Scientist: The target is large ribosomal subunit protein uL24: MQIRKDDQVEVITGDDKGSPTNRKIAKVLRVLPEKNKIVVEGVNRVWKHLKPSAKNQQGGRLSKEMPIDASNVMLYCPSCKRGVRIGHRFAENGQKQRYCKACSASLGSVGPVKPAHATAAKK

The starting antibody Fv, numbered sequentially along each chain, is: VH: QVQLQQSGAELVRAGSSVKMSCKASGYTFTNHAINWVKQRPGQGLEWIGYIYPKTGVTSYNEKFKGKTTLTVDRSSSTAYMQLRSLTSEDAAVYFCARGGIGGNYPFTIGMASWGQGTTLTVSS VL: DIQMTQTTSSLSASLGDRVTISCRASQDIGDDLNWYQQKPDGTVKLLIYYASKLYSGVPSRFSGSGSGTDYSLTISNLEHEDIATYFCQQDDELPYTFGGGTKLEIK

This is the structural model for those sequences.
Amino acid sequence: MQIRKDDQVEVITGDDKGSPTNRKIAKVLRVLPEKNKIVVEGVNRVWKHLKPSAKNQQGGRLSKEMPIDASNVMLYCPSCKRGVRIGHRFAENGQKQRYCKACSASLGSVGPVKPAHATAAKK
Amino acid sequence: QVQLQQSGAELVRAGSSVKMSCKASGYTFTNHAINWVKQRPGQGLEWIGYIYPKTGVTSYNEKFKGKTTLTVDRSSSTAYMQLRSLTSEDAAVYFCARGGIGGNYPFTIGMASWGQGTTLTVSS
Amino acid sequence: DIQMTQTTSSLSASLGDRVTISCRASQDIGDDLNWYQQKPDGTVKLLIYYASKLYSGVPSRFSGSGSGTDYSLTISNLEHEDIATYFCQQDDELPYTFGGGTKLEIK
Repeated sequence: MQIRKDDQVEVITGDDKGSPTNRKIAKVLRVLPEKNKIVVEGVNRVWKHLKPSAKNQQGGRLSKEMPIDASNVMLYCPSCKRGVRIGHRFAENGQKQRYCKACSASLGSVGPVKPAHATAAKK
Repeated sequence: QVQLQQSGAELVRAGSSVKMSCKASGYTFTNHAINWVKQRPGQGLEWIGYIYPKTGVTSYNEKFKGKTTLTVDRSSSTAYMQLRSLTSEDAAVYFCARGGIGGNYPFTIGMASWGQGTTLTVSS
Repeated sequence: DIQMTQTTSSLSASLGDRVTISCRASQDIGDDLNWYQQKPDGTVKLLIYYASKLYSGVPSRFSGSGSGTDYSLTISNLEHEDIATYFCQQDDELPYTFGGGTKLEIK
């Protein structure tokens, strides 16, 4: 899964989808890689029955974000100001990066430095 | 219609350099990257690199970094590839292709438009 | 670099047949897989992008499927114009890489 906790994403399909002039951009709260699902802030909110507590004295019902399919979102590119398709490339230090396929900007590093791609001492 | 018109066949001597062109029409040249792809006779396709005309940013397959230089002339909507220090290994058909970077969609379509190819023959 | 493998280098089929061409990536490429057709005259066209999306103007008898490391191009109801070599290509990770190609002949 290319999406990480705390990434910003655009919701591109479903009931919470925005429009080109009012895009739904929100933060990923949790990733569920085994089912290819994610939980996105303010997206797919449903009512959940809760027992009364100090936080919610009524108990009853509370709105909560439920998982959505990762295919319903795209990673946000700050330069393009929208969700974009991404690719991968390696920086000179061997760090794998996500890059924006719309403008080529780096969208952060993913995974550890791989020795095969590092610009370490030649032999 | 999107068209990529490549320069004609080249016969050049080993050790020399050659520069090929890829003239684009039918779209806004600066909005899409131009890729270059090598095909040796009876062999598959090998990506050389791309240039994004809007920014001039290039990306090269490491195999070709010392061999090739990619440039553009925005005023004539033309991309160029120079190959240096030619050997028999460089004899191939070279394609330019539009895609990979650019566009105003949240996704890319791959290399949707290809030139007709430029055949390079290298003589001893 | 991600290696793309098309184990079948050539195949022969009859008009009206349904054929499937396989492509395997050396690692998960997240559906970042394109299919190209190269005609005998050398002309190259995009058929399928993002593993399964049909490019504009491509006949619906072409379809793509697969995920992870294993992908397929299916051509239904073969026509004479389908004589070509078919290449898969990944665009998940630079450098972009192609499969070795599968040459299709019709008898």

Colleague: The structures and binding outcomes here are all predictions, with no affinity measurements behind them.

Scientist: What happens with VL D32→E and VL Y50→L? The aspartate forms a salt bridge with target R85, and the tyrosine packs against and hydrogen-bonds to that arginine.

Colleague: Predicted binding is essentially unchanged, so the starting Fv remains the working design. Glutamate bridges to target R85 and K101, while leucine keeps only the packing, and VH Y50 loses its hydrogen bond to target S104. Gains and losses may cancel.

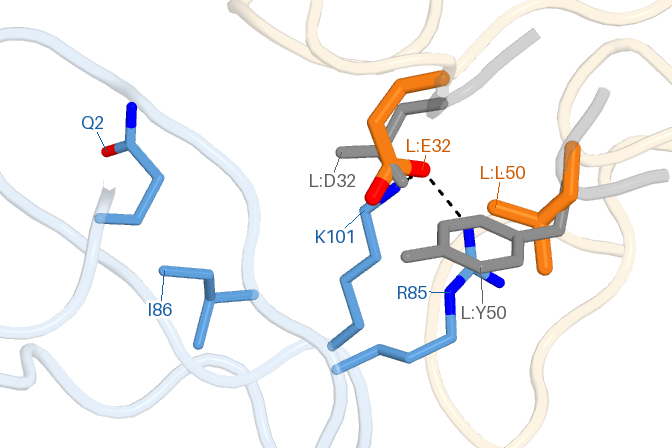
VL D32→E and Y50→L near target R85 and K101, with old side chains gray, new ones orange and target residues blue. Throughout, dashed lines are the polar contacts of just the one model drawn; the discussion ignores those that don't recur across predictions.

Scientist: And VH Y50→D with VL Y96→F? These tyrosines hydrogen-bond to target S104 and Y99, respectively.

Colleague: The pair is predicted to weaken binding sharply. No reliable bound structure emerges. Both swaps remove a hydrogen-bonding hydroxyl, but either could be responsible.

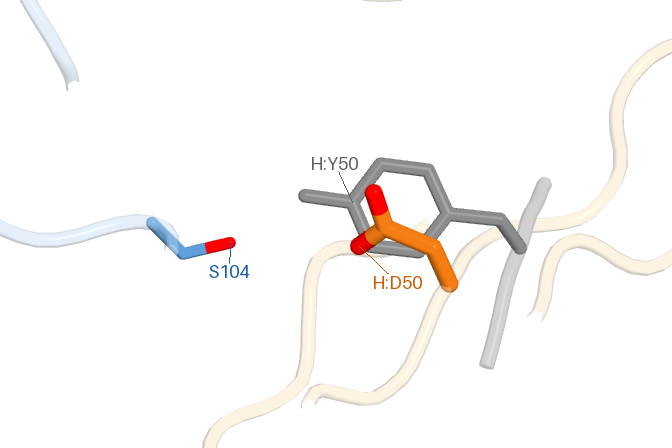
VH Y50→D beside target S104.

Scientist: VL D92 in CDR-L3 hydrogen-bonds to target H88 through backbone and side chain. What about VL D92→Q?

Colleague: That alone is predicted to be very damaging. The complex cannot be modelled with confidence. Aspartate's short reach, its charge, or both probably suit that close pairing.

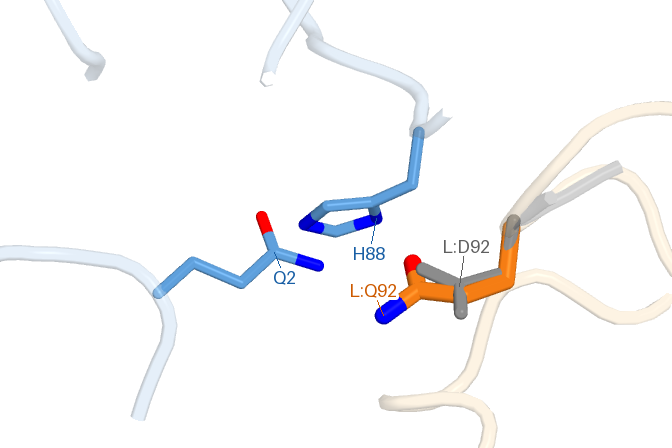
VL D92→Q, overlaid on the earlier pose, near target Q2 and H88.

Scientist: How does VH F107→M fare? This CDR-H3 phenylalanine only grazes target R85.

Colleague: It is predicted to be tolerated, without displacing the working design. Methionine rests against target R85, so another large nonpolar side chain seems to serve here.

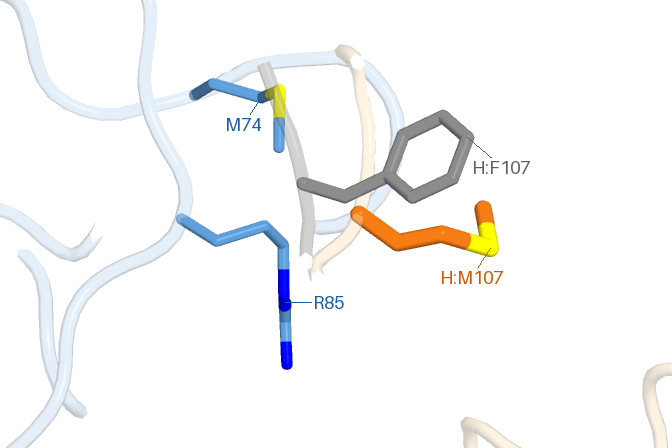
VH F107→M with target M74 and R85.

Scientist: Suppose VH F107→Y comes with VH P106→G, replacing a proline that lies against target M74?

Colleague: That candidate is expected to be a much weaker binder. Its placement on the target is uncertain. The added hydroxyl or a looser loop might matter, but the pair doesn't separate them.

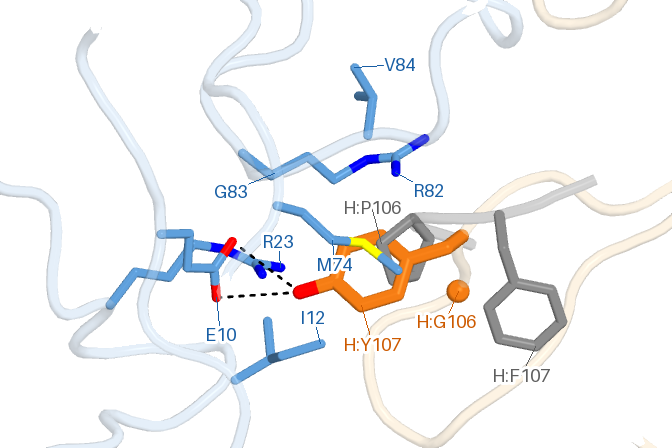
VH F107→Y and P106→G near target I12, M74 and R82.

Scientist: What of VL D32→N and VL D92→N, at the aspartates engaging target R85 and H88?

Colleague: Predicted binding is greatly reduced. There is no dependable complex to inspect. Asparagine keeps the size but drops the charge, which suggests this basic surface needs at least one of those acids.

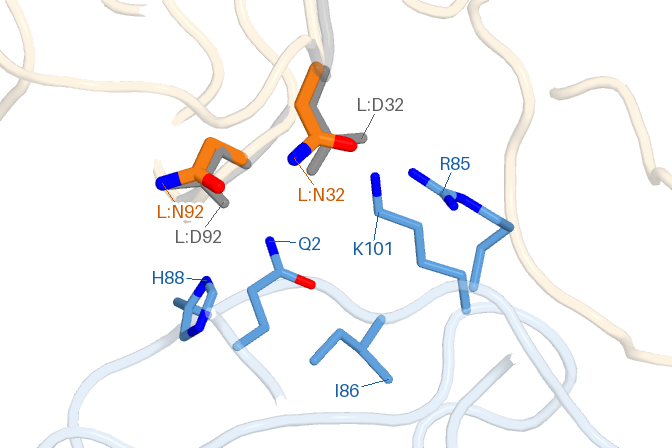
VL D32→N and D92→N, overlaid on the earlier pose, near target R85, H88 and K101.

Scientist: Next come VH A33→L in CDR-H1 and VH V57→A in CDR-H2. The alanine has no consistent contact, and the valine just brushes target S104.

Colleague: Together they are predicted to strengthen binding, and this becomes the working design. Leucine lightly touches target K101 through S104, while the new alanine stays clear. VH Y50 gains packing on target Y99 and S104 and a hydrogen bond to R89, though VH I101 and G102 lose their hold on target K101. The fit may improve overall, but neither swap can be credited alone.

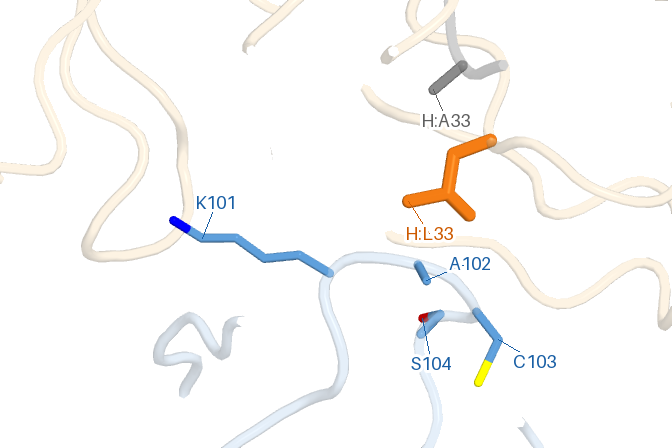
VH A33→L beside target K101, A102, C103 and S104.

Scientist: From there, what about VH Y105→R with VH P106→G? The tyrosine lies against target E10 and I12, and the proline now against target R82.

Colleague: Predicted binding is improved, and both swaps carry forward. Arginine forms a salt bridge with target E10, hydrogen-bonds to the G18 backbone and packs against I12, S19 and P20, despite the like-charged R23 nearby. Glycine only skims target R82, and VH F107 gains contact with target I12. The charge pairing plausibly helps, and glycine is evidently acceptable in this setting.

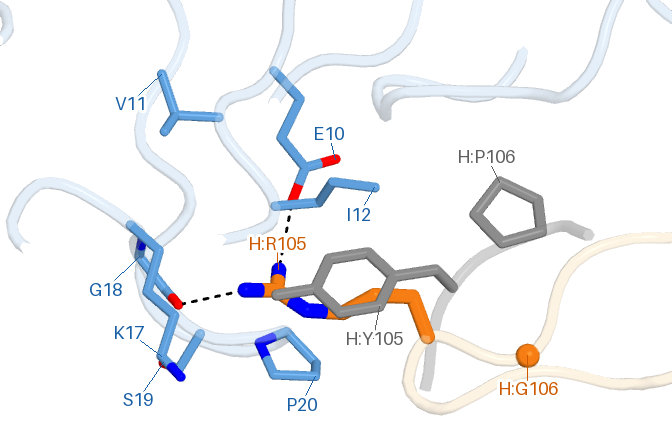
VH Y105→R and P106→G near target E10, I12, G18 and P20.

Scientist: VH G99 in CDR-H3 has no lasting contact with the target. What does VH G99→E do?

Colleague: It is predicted to be advantageous and joins the working design. Glutamate only just reaches target K101. Elsewhere, VH N104 meets target P20 and the VH G106 backbone hydrogen-bonds to target R82, while contacts from VH L33 to target C103 and VH F107 to target R85 fade. Attraction to the lysine or a repositioned loop could explain the gain.

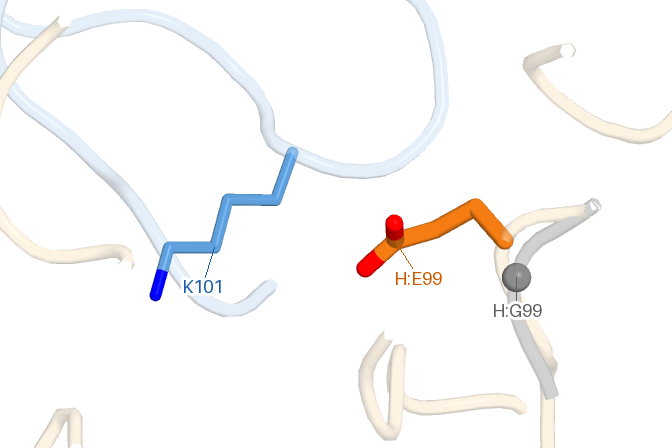
VH G99→E near target K101.

Scientist: How about VH F107→L with VL Y96→D? The phenylalanine now sits against target I12 and M74, and the tyrosine hydrogen-bonds to target Y99.

Colleague: This candidate is expected to be a weaker binder, so it is dropped. Leucine contacts target M74, V84 and R85 but leaves I12, and aspartate makes no stable contact. Either loss could account for it.

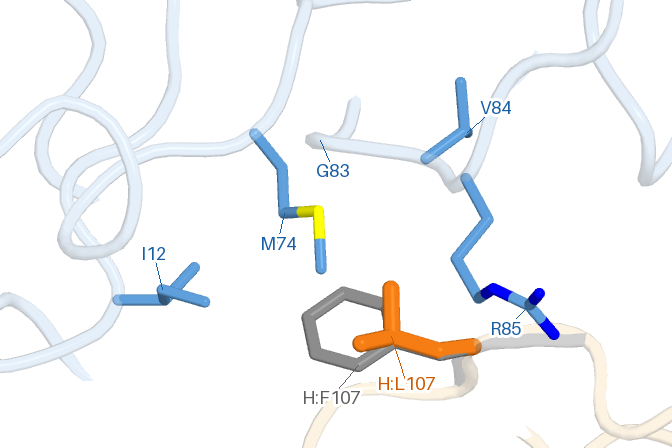
VH F107→L among target I12, M74, V84 and R85.

Scientist: And VH G106→Q, where the backbone hydrogen-bonds to target R82?

Colleague: Predicted binding is about the same, so glycine stays. Glutamine preserves the bond and adds packing against target R82. A backbone contact probably leaves some freedom in the side chain.

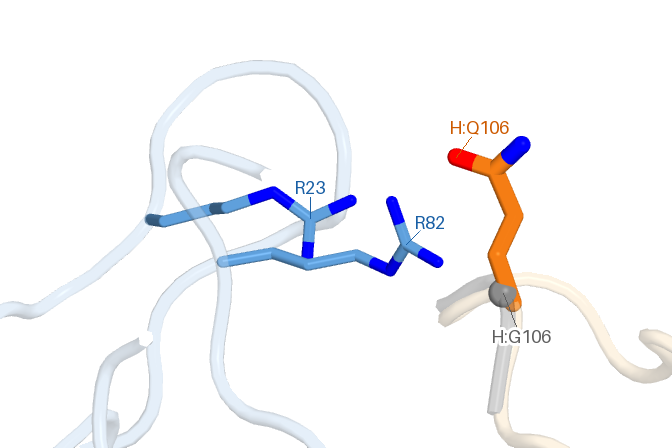
VH G106→Q with target R23 and R82.

Scientist: Take VH I101→D with VL D91→E. The isoleucine hardly touches target R82. The aspartate forms salt bridges with target R85 and K101, also packing against the lysine and making a backbone hydrogen bond with it.

Colleague: These swaps are predicted to be damaging and aren't kept. Glutamate holds target K101 but loses the R85 bridge, and the new aspartate finds no steady partner. Placement of an acid may matter more than extra charge, though the effects aren't separated.

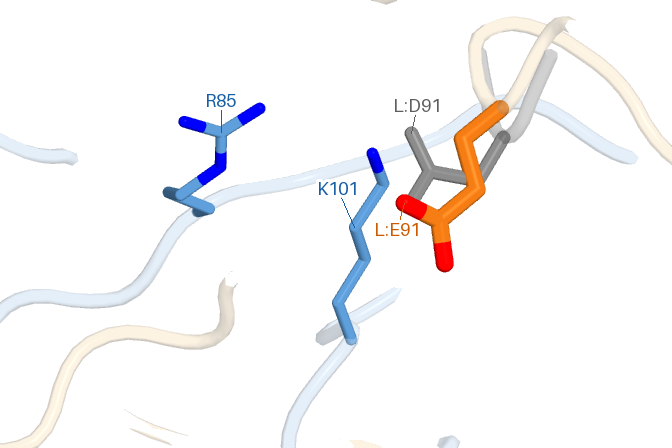
VL D91→E with target R85 and K101.

Scientist: What about VH E99→D with VH T108→N? The glutamate grazes target K101, while the threonine packs against target K101 and A102 and makes a backbone hydrogen bond with R85.

Colleague: Predicted binding is reduced, and the working design stands. Aspartate still grazes target K101, but asparagine loses that packing while keeping the other contacts. VH N104 and G106 also let go of target P20 and R82, suggesting that one or both swaps shift CDR-H3.

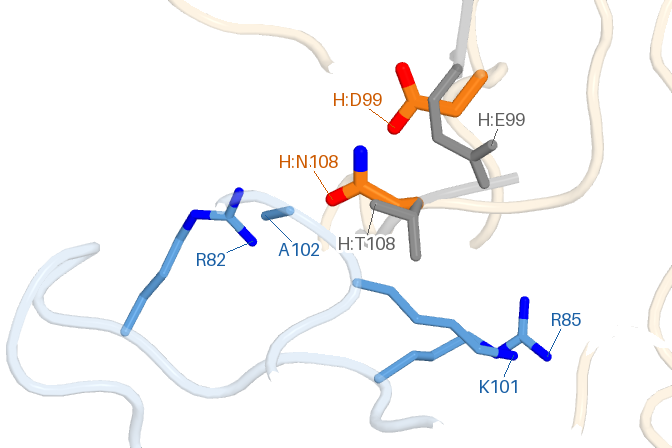
VH T108→N and E99→D near target R85, K101 and A102.

Scientist: And VH R105→Q with VL E93→L? The arginine bridges to target E10 and contacts I12 and G18. The glutamate bridges to target K96 and lies against H88 and F90.

Colleague: The combination is predicted to weaken binding and is set aside. Glutamine keeps target I12 and hydrogen-bonds to R23, and leucine keeps the packing on target H88 and F90. Both salt bridges and the bond to target G18 disappear, which probably outweighs easing the repulsion from R23.

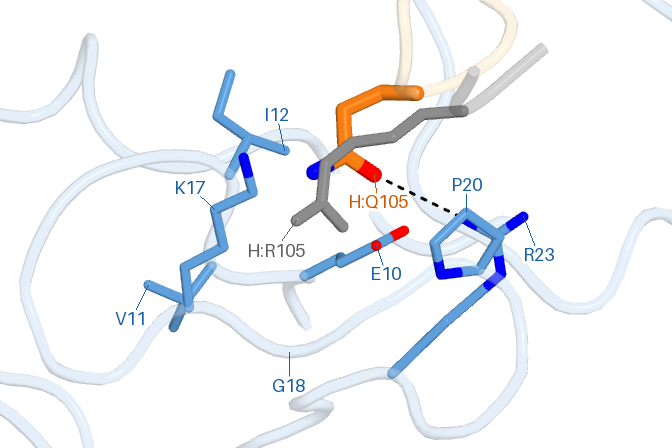
VH R105→Q near target E10, I12, G18 and R23.

Scientist: Which design is best overall?

Colleague: The one carrying VH A33→L, V57→A, G99→E, Y105→R and P106→G, with VL unchanged. It is expected to bind far more strongly than the start: VH: QVQLQQSGAELVRAGSSVKMSCKASGYTFTNHLINWVKQRPGQGLEWIGYIYPKTGATSYNEKFKGKTTLTVDRSSSTAYMQLRSLTSEDAAVYFCAREGIGGNRGFTIGMASWGQGTTLTVSS VL: DIQMTQTTSSLSASLGDRVTISCRASQDIGDDLNWYQQKPDGTVKLLIYYASKLYSGVPSRFSGSGSGTDYSLTISNLEHEDIATYFCQQDDELPYTFGGGTKLEIK

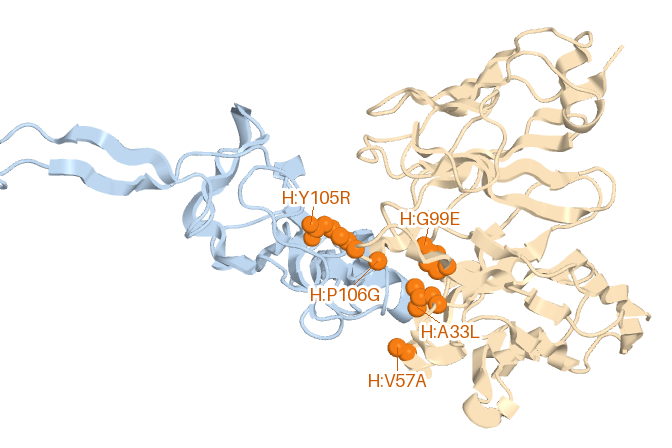
The final complex, with the target pale blue, the binder pale orange and changed side chains as orange spheres.

Scientist: So what does this target want from a binder?

Colleague: The predictions favor well-placed acids on VL: aspartate or glutamate at 32 and aspartate at 91 for target R85 and K101, glutamate at 93 for target K96, and especially aspartate at 92 for target H88. On VH, they favor arginine at 105 facing target E10, glutamate at 99, a large nonpolar residue such as phenylalanine at 107, and threonine at 108. VH 106 accepts glycine or glutamine. Around target Y99 and A102 to S104, they favor keeping VH L33, VH Y50 and VL Y96.

They argue against neutralizing the paired charges, trading those tyrosines for aspartate, or putting glutamine at VL 92. Only that last warning rests on a single swap; the others come from pairs.